Mutating a helical minibinder against a cobalt chelatase

The target, a cobalt chelatase from Parafannyhessea umbonata or possibly one domain of it, has the sequence: MTRSGLVLASYGTVRQEARGRDIEPLVRELREAVPGAPFCEAYLSDPVRRMLRRTGEAVPGTLGDALAALADAGAERVCVQPALIVFGSTYRALLAEASAWEGRLPGGVAVGEPLLSSPRDVRDVAHAVAAAHPMRPGRALVLVGHGATGGANGPYLVLRNELRAQGRPDAFLGLLDGAPGIDEVVAGVRAAGLGAATLVPLMLTAGGHVARQLAASAPGGWQARLRAAGIDADLDMRGLGSLPAIRKVFLDHARTALRS

The starting minibinder has the sequence: MERKKSDEEAFADFKAKLSDIKAELKELRKESKDDEDFLYDLHKIYIKMMEFMDKSGSGDPKYKIKKYDIKEALEKAFVKLFKKR

Folding the sequences together gives this model.
């Protein structure tokens, strides 16, 4: 029998409240899905790991650290499930690192898919988001994604349009990096005649940097930009990892990778 | 019966469908009302392509790197087409 280990690889967060809300439930559910198997986390962000080390807290290592730890624990094969939204540059870097482990484990390394990887994924994610944010008259739901380096942000657009197909014409998409950005969001919400908006991260968890980009007090922050356009904007900073239906999609992807 | 395709078989199947994908893109361009409709429809096809290419069931990162390389090439082509309009 091949002894398989599992890594959950996320960008990570320095905020313990955000970890408890948005990451820990996924960690717990993945660990429970592989009872008795070696399990490890990786935080993919160097800045996040550096900040956590300064506070003296236990810090998930790099992907390489996690793979080495599972190998030392006797894993013959390791599956890596990214808690990433899209197949952007972070996902490619994760694939390259996993590929560099070729020949170092008798059963190799397998990598699971990010959240938005199939039409079914898009449908299920849209349904989960809509359920978490019931439509409110006169109020837009503004999904805020980070944006993917080096490419079109198509999966986000497909998700927004699936939300609309599911009866959410109030749904809008904005990206912190790339288009559509805050200007397109302001224009869209105004064109729809909506005077209010709720900003929601389309991310596993939203860190302090993301919160500052959205908050009214930050120069050029999205709340301030929306308010200047006559749109009363609030924040709901719960990450996608807080939603059971989102965690189910990641679990399904992990199970597929384990069976590969 | 669910025989998994090898990575080589999955890539060959994709190449065989490439002309169909090109034809579908031509029809979408003719029928799009505006740039957003066009980009939406292209990305719907893109999501279906990614699912199709993953039917090998391979968790092998080298195979997924090939899928990512195709994704990047298509995204660059989409951006180029969009800027020309």
């Amino acid at each position: 029998m091949t002894r398989s280990g599992l890594v959950l690889a996320s960008y990570g967060t320095v905020r313990q409240e955000a970890r408890g809300r948005d990451i820990e439930p996924l960690v717990r559910e993945l660990r429970e899905a592989v009872p008795g198997a070696p399990f490890c986390e990786a935080y993919l962000s160097d800045p996040v790991r550096r900040m956590l080390r300064r506070t003296g807290e236990a810090v998930p290592g790099t992907l390489g650290d996690a793979l080495a730890a599972l190998a030392d624990a006797g894993a013959e094969r390791v599956c890596v499930q990214p808690a990433l939204i899209v197949f952007g540059s972070t996902y490619r870097a994760l694939l390259a690192e996993a590929s560099a482990w070729e020949g170092r484990l008798p059963g190799g390394v397998a990598v699971g898919e990010p959240l938005l990887s199939s039409p079914r994924d898009v449908r299920d994610v849209a349904h989960a988001v809509a359920a978490a944010h019931p439509m409110r008259p006169g109020r837009a739901l503004v999904l805020v994604g980070h944006g993917a380096t080096g490419g079109a942000n198509g999966p986000y657009l497909v998700l927004r349009n699936e939300l609309r197909a599911q009866g959410r014409p109030d749904a809008f998409l904005g990206l912190l990096d790339g288009a559509p950005g805050i200007d397109e969001v302001v224009a869209g919400v105004r064109a729809a005649g909506l005077g209010a908006a709720t900003l929601v991260p389309l991310m596993l968890t939203a860190g302090g940097h993301v919160a500052r980009q959205l908050a009214a007090s930050a120069p050029g922050g999205w709340q301030a930009r929306l308010r200047a356009a006559g749109i009363d904007a609030d924040l709901d900073m719960r990450g996608l990892g807080s939603l059971p239906a989102i965690r189910k999609v990641f679990l399904d992807h992990a199970r597929t990778a384990l069976r590969s | 019966m669910e025989r998994k395709k090898s990575d080589e078989e999955a890539f060959a199947d994709f190449k065989a469908k490439l002309s169909d994908i090109k034809a579908e893109l031509k029809e979408l361009r003719k029928e799009s009302k505006d740039d957003e409709d066009f980009l939406y429809d292209l990305h719907k096809i893109y999501i279906k392509m990614m699912e199709f290419m993953d039917k090998s069931g391979s968790g092998d990162p080298k195979y997924k790197i090939k899928k990512y390389d195709i994704k990047e090439a298509l995204e660059k082509a989409f951006v180029k087409l969009f800027k020309k309009r």

In the starting model, the binder's second helix lies against target residues Phe87, Ser118, Pro119 and the stretch from Gly154 to Asn161. A loop follows the target strand bearing Val111, and the third helix meets Phe87 and the target helix running from Tyr91 to Ser99. The binder has 85 residues, so every higher number below belongs to the target. All structures here are predicted, and the outcomes are computed from their interfaces rather than measured. Each round mutates the best design so far, called the incumbent.

Round 1. Arginine goes in place of Lys44, which grazes Val158, and leucine in place of Lys64, which rests on Leu95 and Val111 and forms a salt bridge with Glu113. These mutations in the binder are expected to lower affinity sharply. The variant cannot be placed reliably on the target. Leucine cannot pair with Glu113, a plausible cost, although the arginine may share the blame.

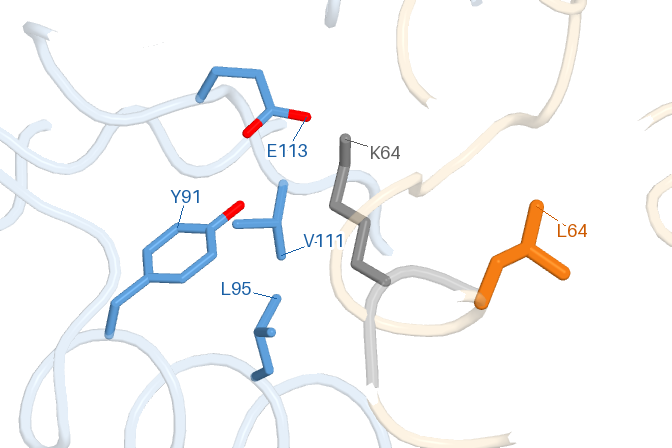
Leucine in place of Lys64, laid onto the earlier pose near Leu95, Val111 and Glu113, with the old side chain gray, the new one orange and target residues blue. These views use one predicted model apiece and draw its polar contacts as dashes; the description keeps to bonds found in a majority of the models.

Round 2. This variant has leucine in place of Ile47, lysine in place of Gly57 and serine in place of Gly59. Ile47 touches Ser118 and Pro119, Gly57 brushes Ser260, and the Gly59 backbone hydrogen-bonds to Val111 and Ser260. The variant is predicted to bind far less avidly than the incumbent. No dependable complex emerges. Glycine permits backbone angles that other residues resist, so the loop may have lost its shape.

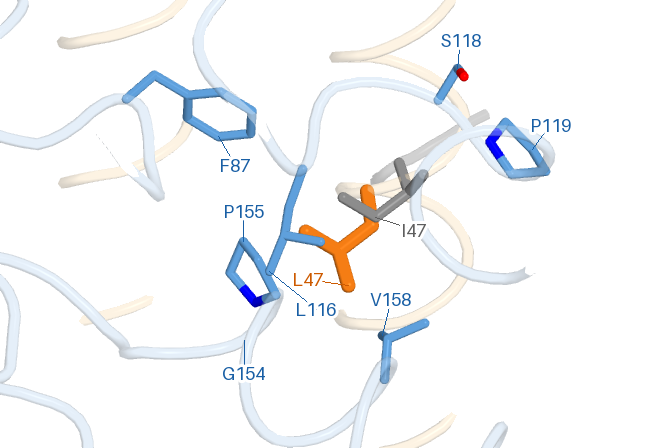
Leucine in place of Ile47, laid onto the earlier pose near Ser118, Pro119 and Val158.

Round 3. Valine goes in place of Lys4, which has no lasting target contact, valine in place of Ile47, beside Ser118 and Pro119, and tyrosine in place of Lys64, the partner of Glu113. In silico, the combination should lower affinity greatly. The binding mode is uncertain, but a shorter side chain at 47 and the missing charge at 64 could each contribute.

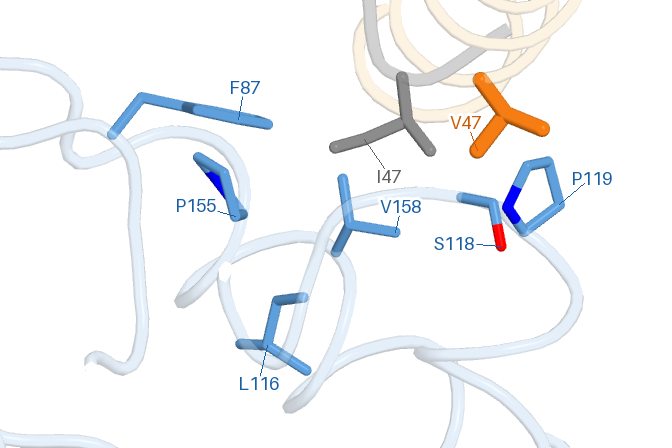
Valine in place of Ile47, with Ser118, Pro119 and Val158.

Round 4. The mutations are phenylalanine in place of His43, which touches Gly154, and lysine in place of Asp54, which sits near the like charge of Glu113. The predicted effect on binding is strongly unfavorable. Reversing the charge might have relieved a repulsion, but the model settles on no pose and offers no contacts to explain the result.

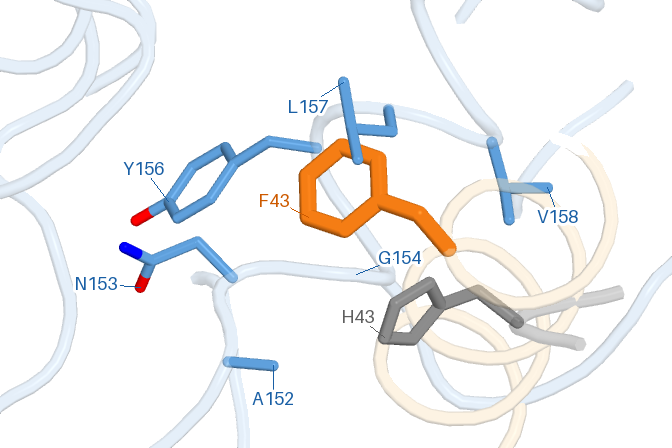
Phenylalanine in place of His43, laid onto the earlier pose near Gly154, Leu157 and Val158.

Round 5. Asparagine goes in place of Glu75, which lies against Ala152, and tyrosine in place of Phe78, which makes no regular target contact. There is reason to expect that this pair makes binding much weaker. Without a trustworthy pose, the cause remains open.

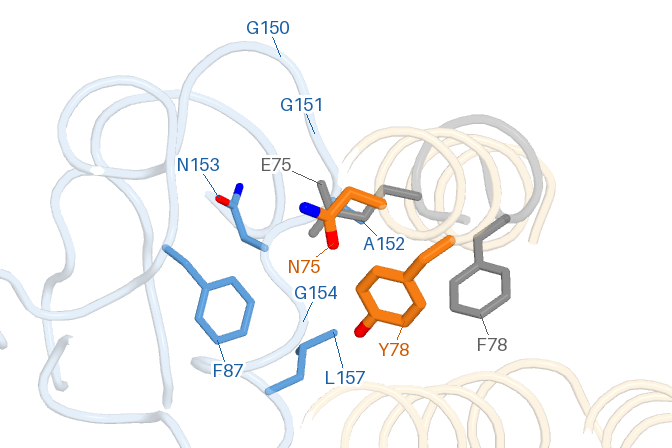
Asparagine in place of Glu75 and tyrosine in place of Phe78, laid onto the earlier pose near Ala152 and Gly154.

Round 6. Lysine goes in place of Tyr40, which touches Val158 and Asn161, leucine in place of Ile47, beside Ser118 and Pro119, and leucine in place of Ile65, against Leu95. These mutations are expected to raise affinity substantially, and all three pass into the new incumbent. The pose shifts. Lys40 leaves the interface, Leu47 bridges Pro119 and Val158, and Leu65 touches Leu95 and Ala96. His43 moves from Gly154 to hydrogen-bond with Asn161, while Tyr46 reaches Gly154. Asp54 escapes the repulsion of Glu113, although Lys67 loses its salt bridge to that residue. Removing the bulky tyrosine may let the helix seat better, but no mutation is isolated, and Leu47 also featured in round 2.

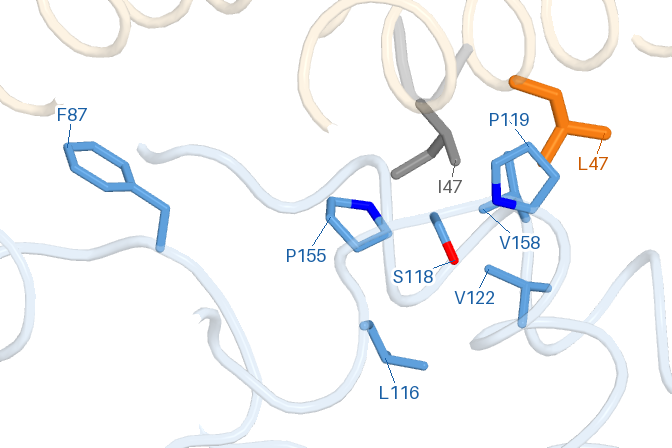
Leucine in place of Ile47, with Pro119, Val122 and Val158.

Round 7. The variant has tyrosine in place of His43, leucine in place of Lys64 and glutamine in place of Glu72. The old residues respectively hydrogen-bond to Asn161, pair with Glu113 and pair with Arg92. The variant is predicted to bind far less avidly than the incumbent. Tyr43 still touches Leu157 and Asn161, and Leu64 keeps Leu95 and Val111, but Gln72 disengages and none retains its polar bond. Nonpolar contact apparently cannot compensate, even with Lys67 again pairing with Glu113.

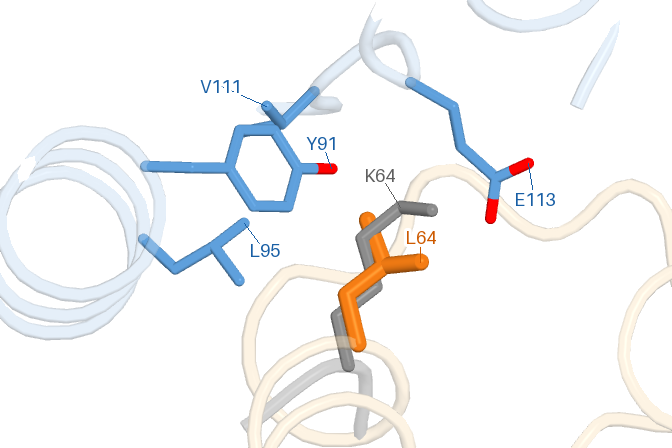
Leucine in place of Lys64, with Leu95, Val111 and Glu113.

Round 8. Threonine goes in place of His43, the partner of Asn161, and arginine in place of both Lys62 and Tyr68. Lys62 pairs with Glu102, while Tyr68 touches Phe87 and Tyr91 and hydrogen-bonds to Glu113. In silico, these mutations should lower affinity steeply. No convincing complex forms. Threonine may be too short to reach Asn161, and arginine may suit the aromatic patch poorly.

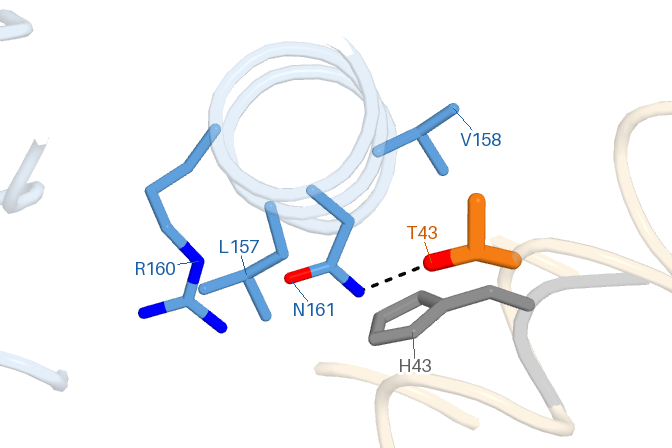
Threonine in place of His43, with Leu157, Val158 and Asn161.

Round 9. Alanine goes in place of Met50, which spans Ser117, Ser118, Pro119 and Val122. With it come aspartate in place of Glu51, against Pro119, and glutamate in place of Asp54, against Ser118. The computed effect is strongly unfavorable. The acidic residues keep their neighbors, whereas Ala50 reaches only Ser118 and Pro119. Space vacated by the long, nonpolar methionine is the likeliest explanation.

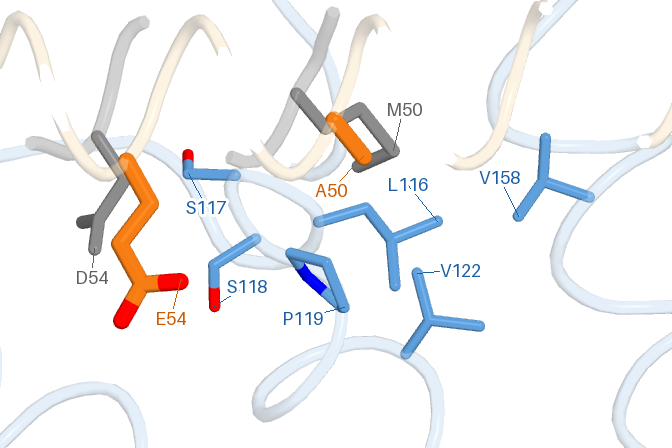
Alanine in place of Met50 and glutamate in place of Asp54, with Ser117, Ser118, Pro119 and Val122.

Round 10. Glutamate goes in place of Val79, which skims Gly151, and tyrosine in place of Phe82, which rests on Leu157. There is reason to expect that this pair makes binding stronger, and both mutations are carried into the new incumbent. Glu79 lightly touches Gly150 and Gly151, and Tyr82 stays on Leu157. More polar side chains may suit this rim of the interface, but the contacts change too little to explain the gain.

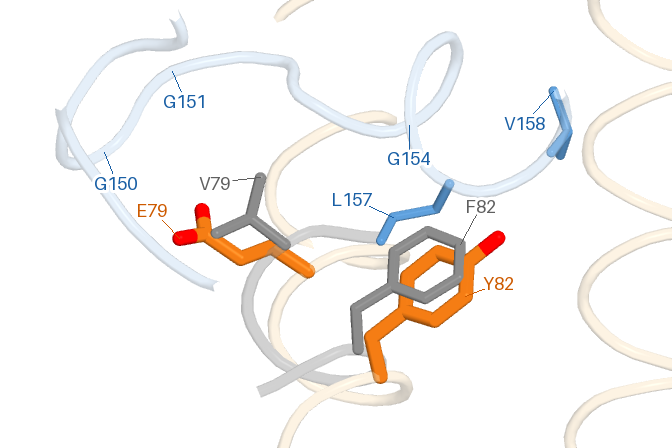
Tyrosine in place of Phe82 and glutamate in place of Val79, with Gly150, Gly151 and Leu157.

Round 11. The mutations are phenylalanine in place of His43, serine in place of Tyr46 and leucine in place of Lys83. His43 touches Val158 and bonds to Asn161, Tyr46 covers Gly154, Pro155 and Val158, and Lys83 has no steady partner. Together the mutations are expected to lower affinity markedly. Phe43 moves to Gly154 and Leu157, Ser46 and Leu83 make no lasting contact, and Met50 and Asp54 lose Pro119 and Ser118 respectively. The second helix seems to loosen without its hydrogen bond and the tyrosine ring.

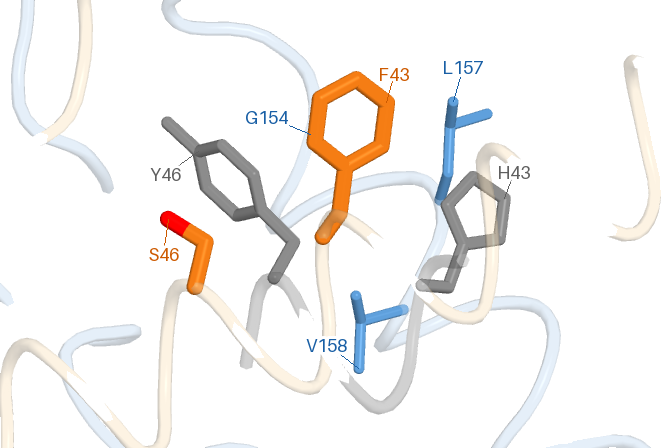
Phenylalanine in place of His43 and serine in place of Tyr46, with the old binder laid onto the new pose near Gly154, Leu157 and Val158.

Round 12. Phenylalanine goes in place of both His43 and Tyr68, and leucine in place of Lys67, now without a steady partner. His43 bonds to Asn161, while Tyr68 touches Phe87 and Arg92 and bonds to the backbone of Phe87 and Gly88. The variant is predicted to bind less avidly than the incumbent. Leu67 stays free, Phe43 touches Leu157, Val158 and Asn161, and Phe68 touches Phe87, Gly88, Tyr91 and Arg92. Both rings fit, but neither can form the old hydrogen bonds, which probably accounts for the decline.

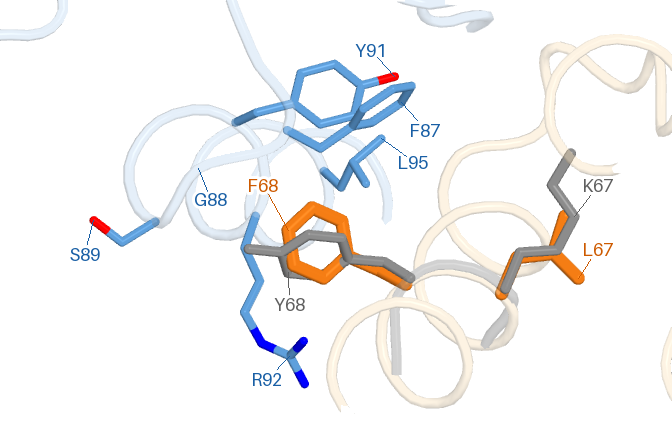
Phenylalanine in place of Tyr68 and leucine in place of Lys67, with Phe87, Gly88, Tyr91 and Arg92.

Round 13. Phenylalanine in place of His43, the partner of Asn161, joins asparagine in place of Glu75, beside Ala152, and tyrosine in place of the unengaged Phe78. In silico, this set should lower affinity greatly. Asn75 keeps Ala152 and Tyr78 stays clear, but Phe43 retains only Val158. Met50 also loses Val122, and Tyr68 its bond to Phe87, suggesting that the disturbance spreads across both helices.

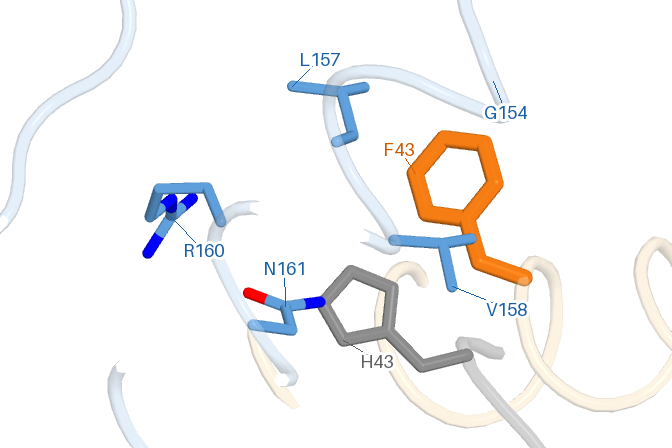
Phenylalanine in place of His43, with Leu157, Val158 and Asn161.

Round 14. Phenylalanine goes in place of Tyr68, which bonds to the Phe87 and Gly88 backbone, and tyrosine in place of Phe78, which lacks a target partner. The prediction is strongly unfavorable. Phe68 sits as in round 12, Tyr78 reaches Gly154 and Tyr82 gains a hydrogen bond to Arg160, while Met50 loses Pro119. The missing hydroxyl at 68 probably matters, but the milder decline in round 12 suggests that it is not the whole explanation.

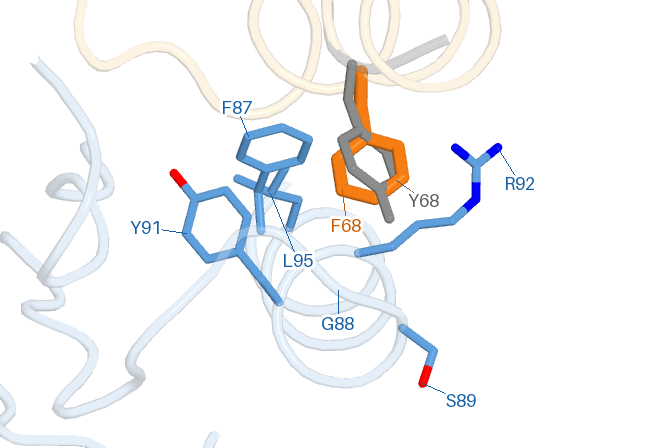
Phenylalanine in place of Tyr68, with Phe87, Gly88, Tyr91 and Arg92.

Round 15. Glutamine goes in place of Glu72, which pairs with Arg92, asparagine in place of Glu75, beside Ala152, and tyrosine in place of the unengaged Phe78. There is reason to expect that these mutations make binding weaker. Gln72 touches Phe87, Asn75 bonds to the backbone of Gly151 and Gly154, Tyr78 meets Gly154 and Leu157, and Glu79 bonds to the Asn153 backbone. The lost salt bridge may outweigh these additions. Round 13, with the same mutations at 75 and 78, fares worse, hinting that His43 is harder to spare than Glu72.

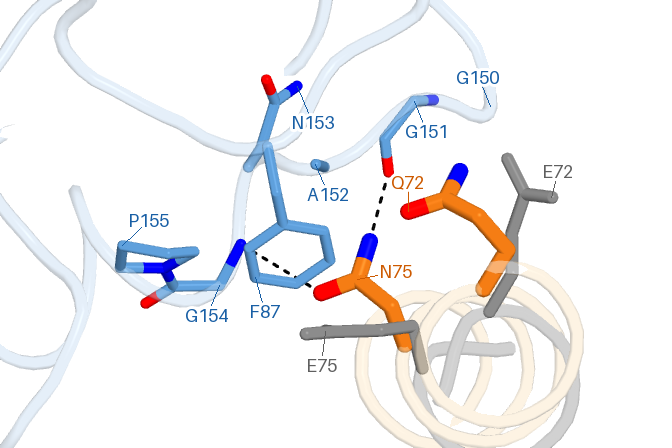
Asparagine in place of Glu75 and glutamine in place of Glu72, with Phe87, Gly151, Ala152 and Gly154.

Round 16. The variant has tryptophan in place of Leu47, valine in place of Lys64 and arginine in place of Leu65. Leu47 lies on Pro119 and Val158, Lys64 pairs with Glu113, and Leu65 rests on Leu95. These mutations are expected to lower affinity sharply. Trp47 adds contact with Ser118, but Met50 loses Pro119 and Val122 and Asp54 loses Ser118, as though the large ring props the helix away. Val64 touches Tyr91 and Leu95, leaving Glu113 to Lys67, and Arg65 only grazes Leu95.

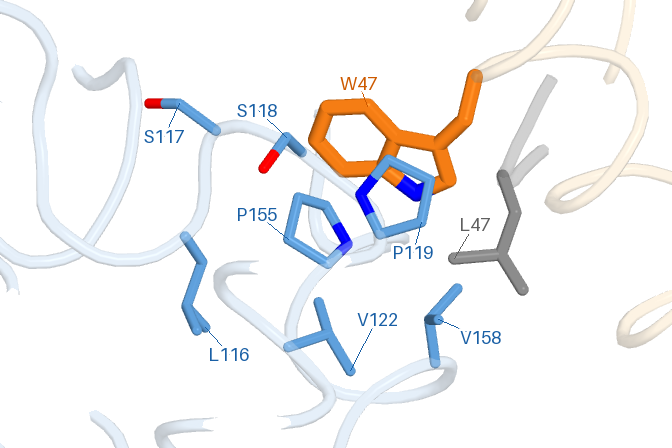
Tryptophan in place of Leu47, with Ser118, Pro119, Val122 and Val158.

Round 17. Leucine goes in place of both Gly59 and Pro61, and histidine in place of Lys62. Gly59 bonds backbone to backbone with Val111, Pro61 nestles among Leu95, Ala98, Ser99 and Val111, and Lys62 makes a backbone hydrogen bond to Ser99. The variant is predicted to bind far less avidly than the incumbent. It finds no reliable pose, perhaps because glycine and proline shape the turn into the third helix.

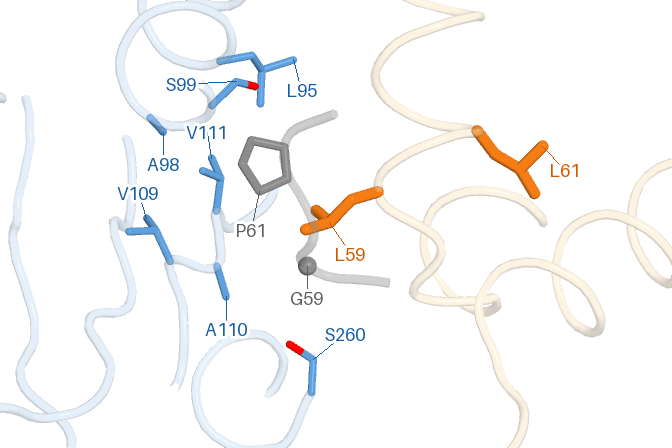
Leucine in place of Gly59 and Pro61, laid onto the earlier pose near Leu95, Ala98, Ser99 and Val111.

The best design overall is that of round 10, carrying Lys40, Leu47, Leu65, Glu79 and Tyr82. Its interface is modelled with confidence, and it is predicted to bind far better than the starting design. Its sequence is: MERKKSDEEAFADFKAKLSDIKAELKELRKESKDDEDFLKDLHKIYLKMMEFMDKSGSGDPKYKLKKYDIKEALEKAFEKLYKKR

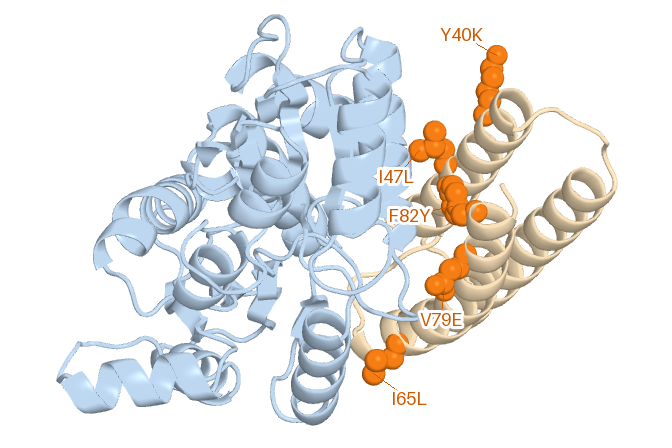
The final complex, with the target pale blue, the binder pale orange and side chains that differ from the start as orange spheres.

Every round combines mutations, so the preferences at single positions are inferences. On the binder's second helix, the predictions favor histidine at 43 to bond with Asn161, a tyrosine ring at 46 over Gly154 and Pro155, a medium-sized aliphatic residue at 47 between Pro119 and Val158, and a long nonpolar side chain at 50 reaching Val122. At the turn they favor Gly59 and Pro61 beside Val111. On the third helix they favor lysine at 64 for Glu113, leucine at 65 against Leu95, tyrosine at 68 for the Phe87 and Gly88 backbone, and acidic residues at 69 and 72 for Arg92. Lys40, Glu79 and Tyr82 suit the margins. The predictions disfavor trading these hydrogen bonds and salt bridges for nonpolar contact, shrinking the side chains at 46 or 50, crowding position 47, replacing the loop glycine, and combinations that put tyrosine at 78.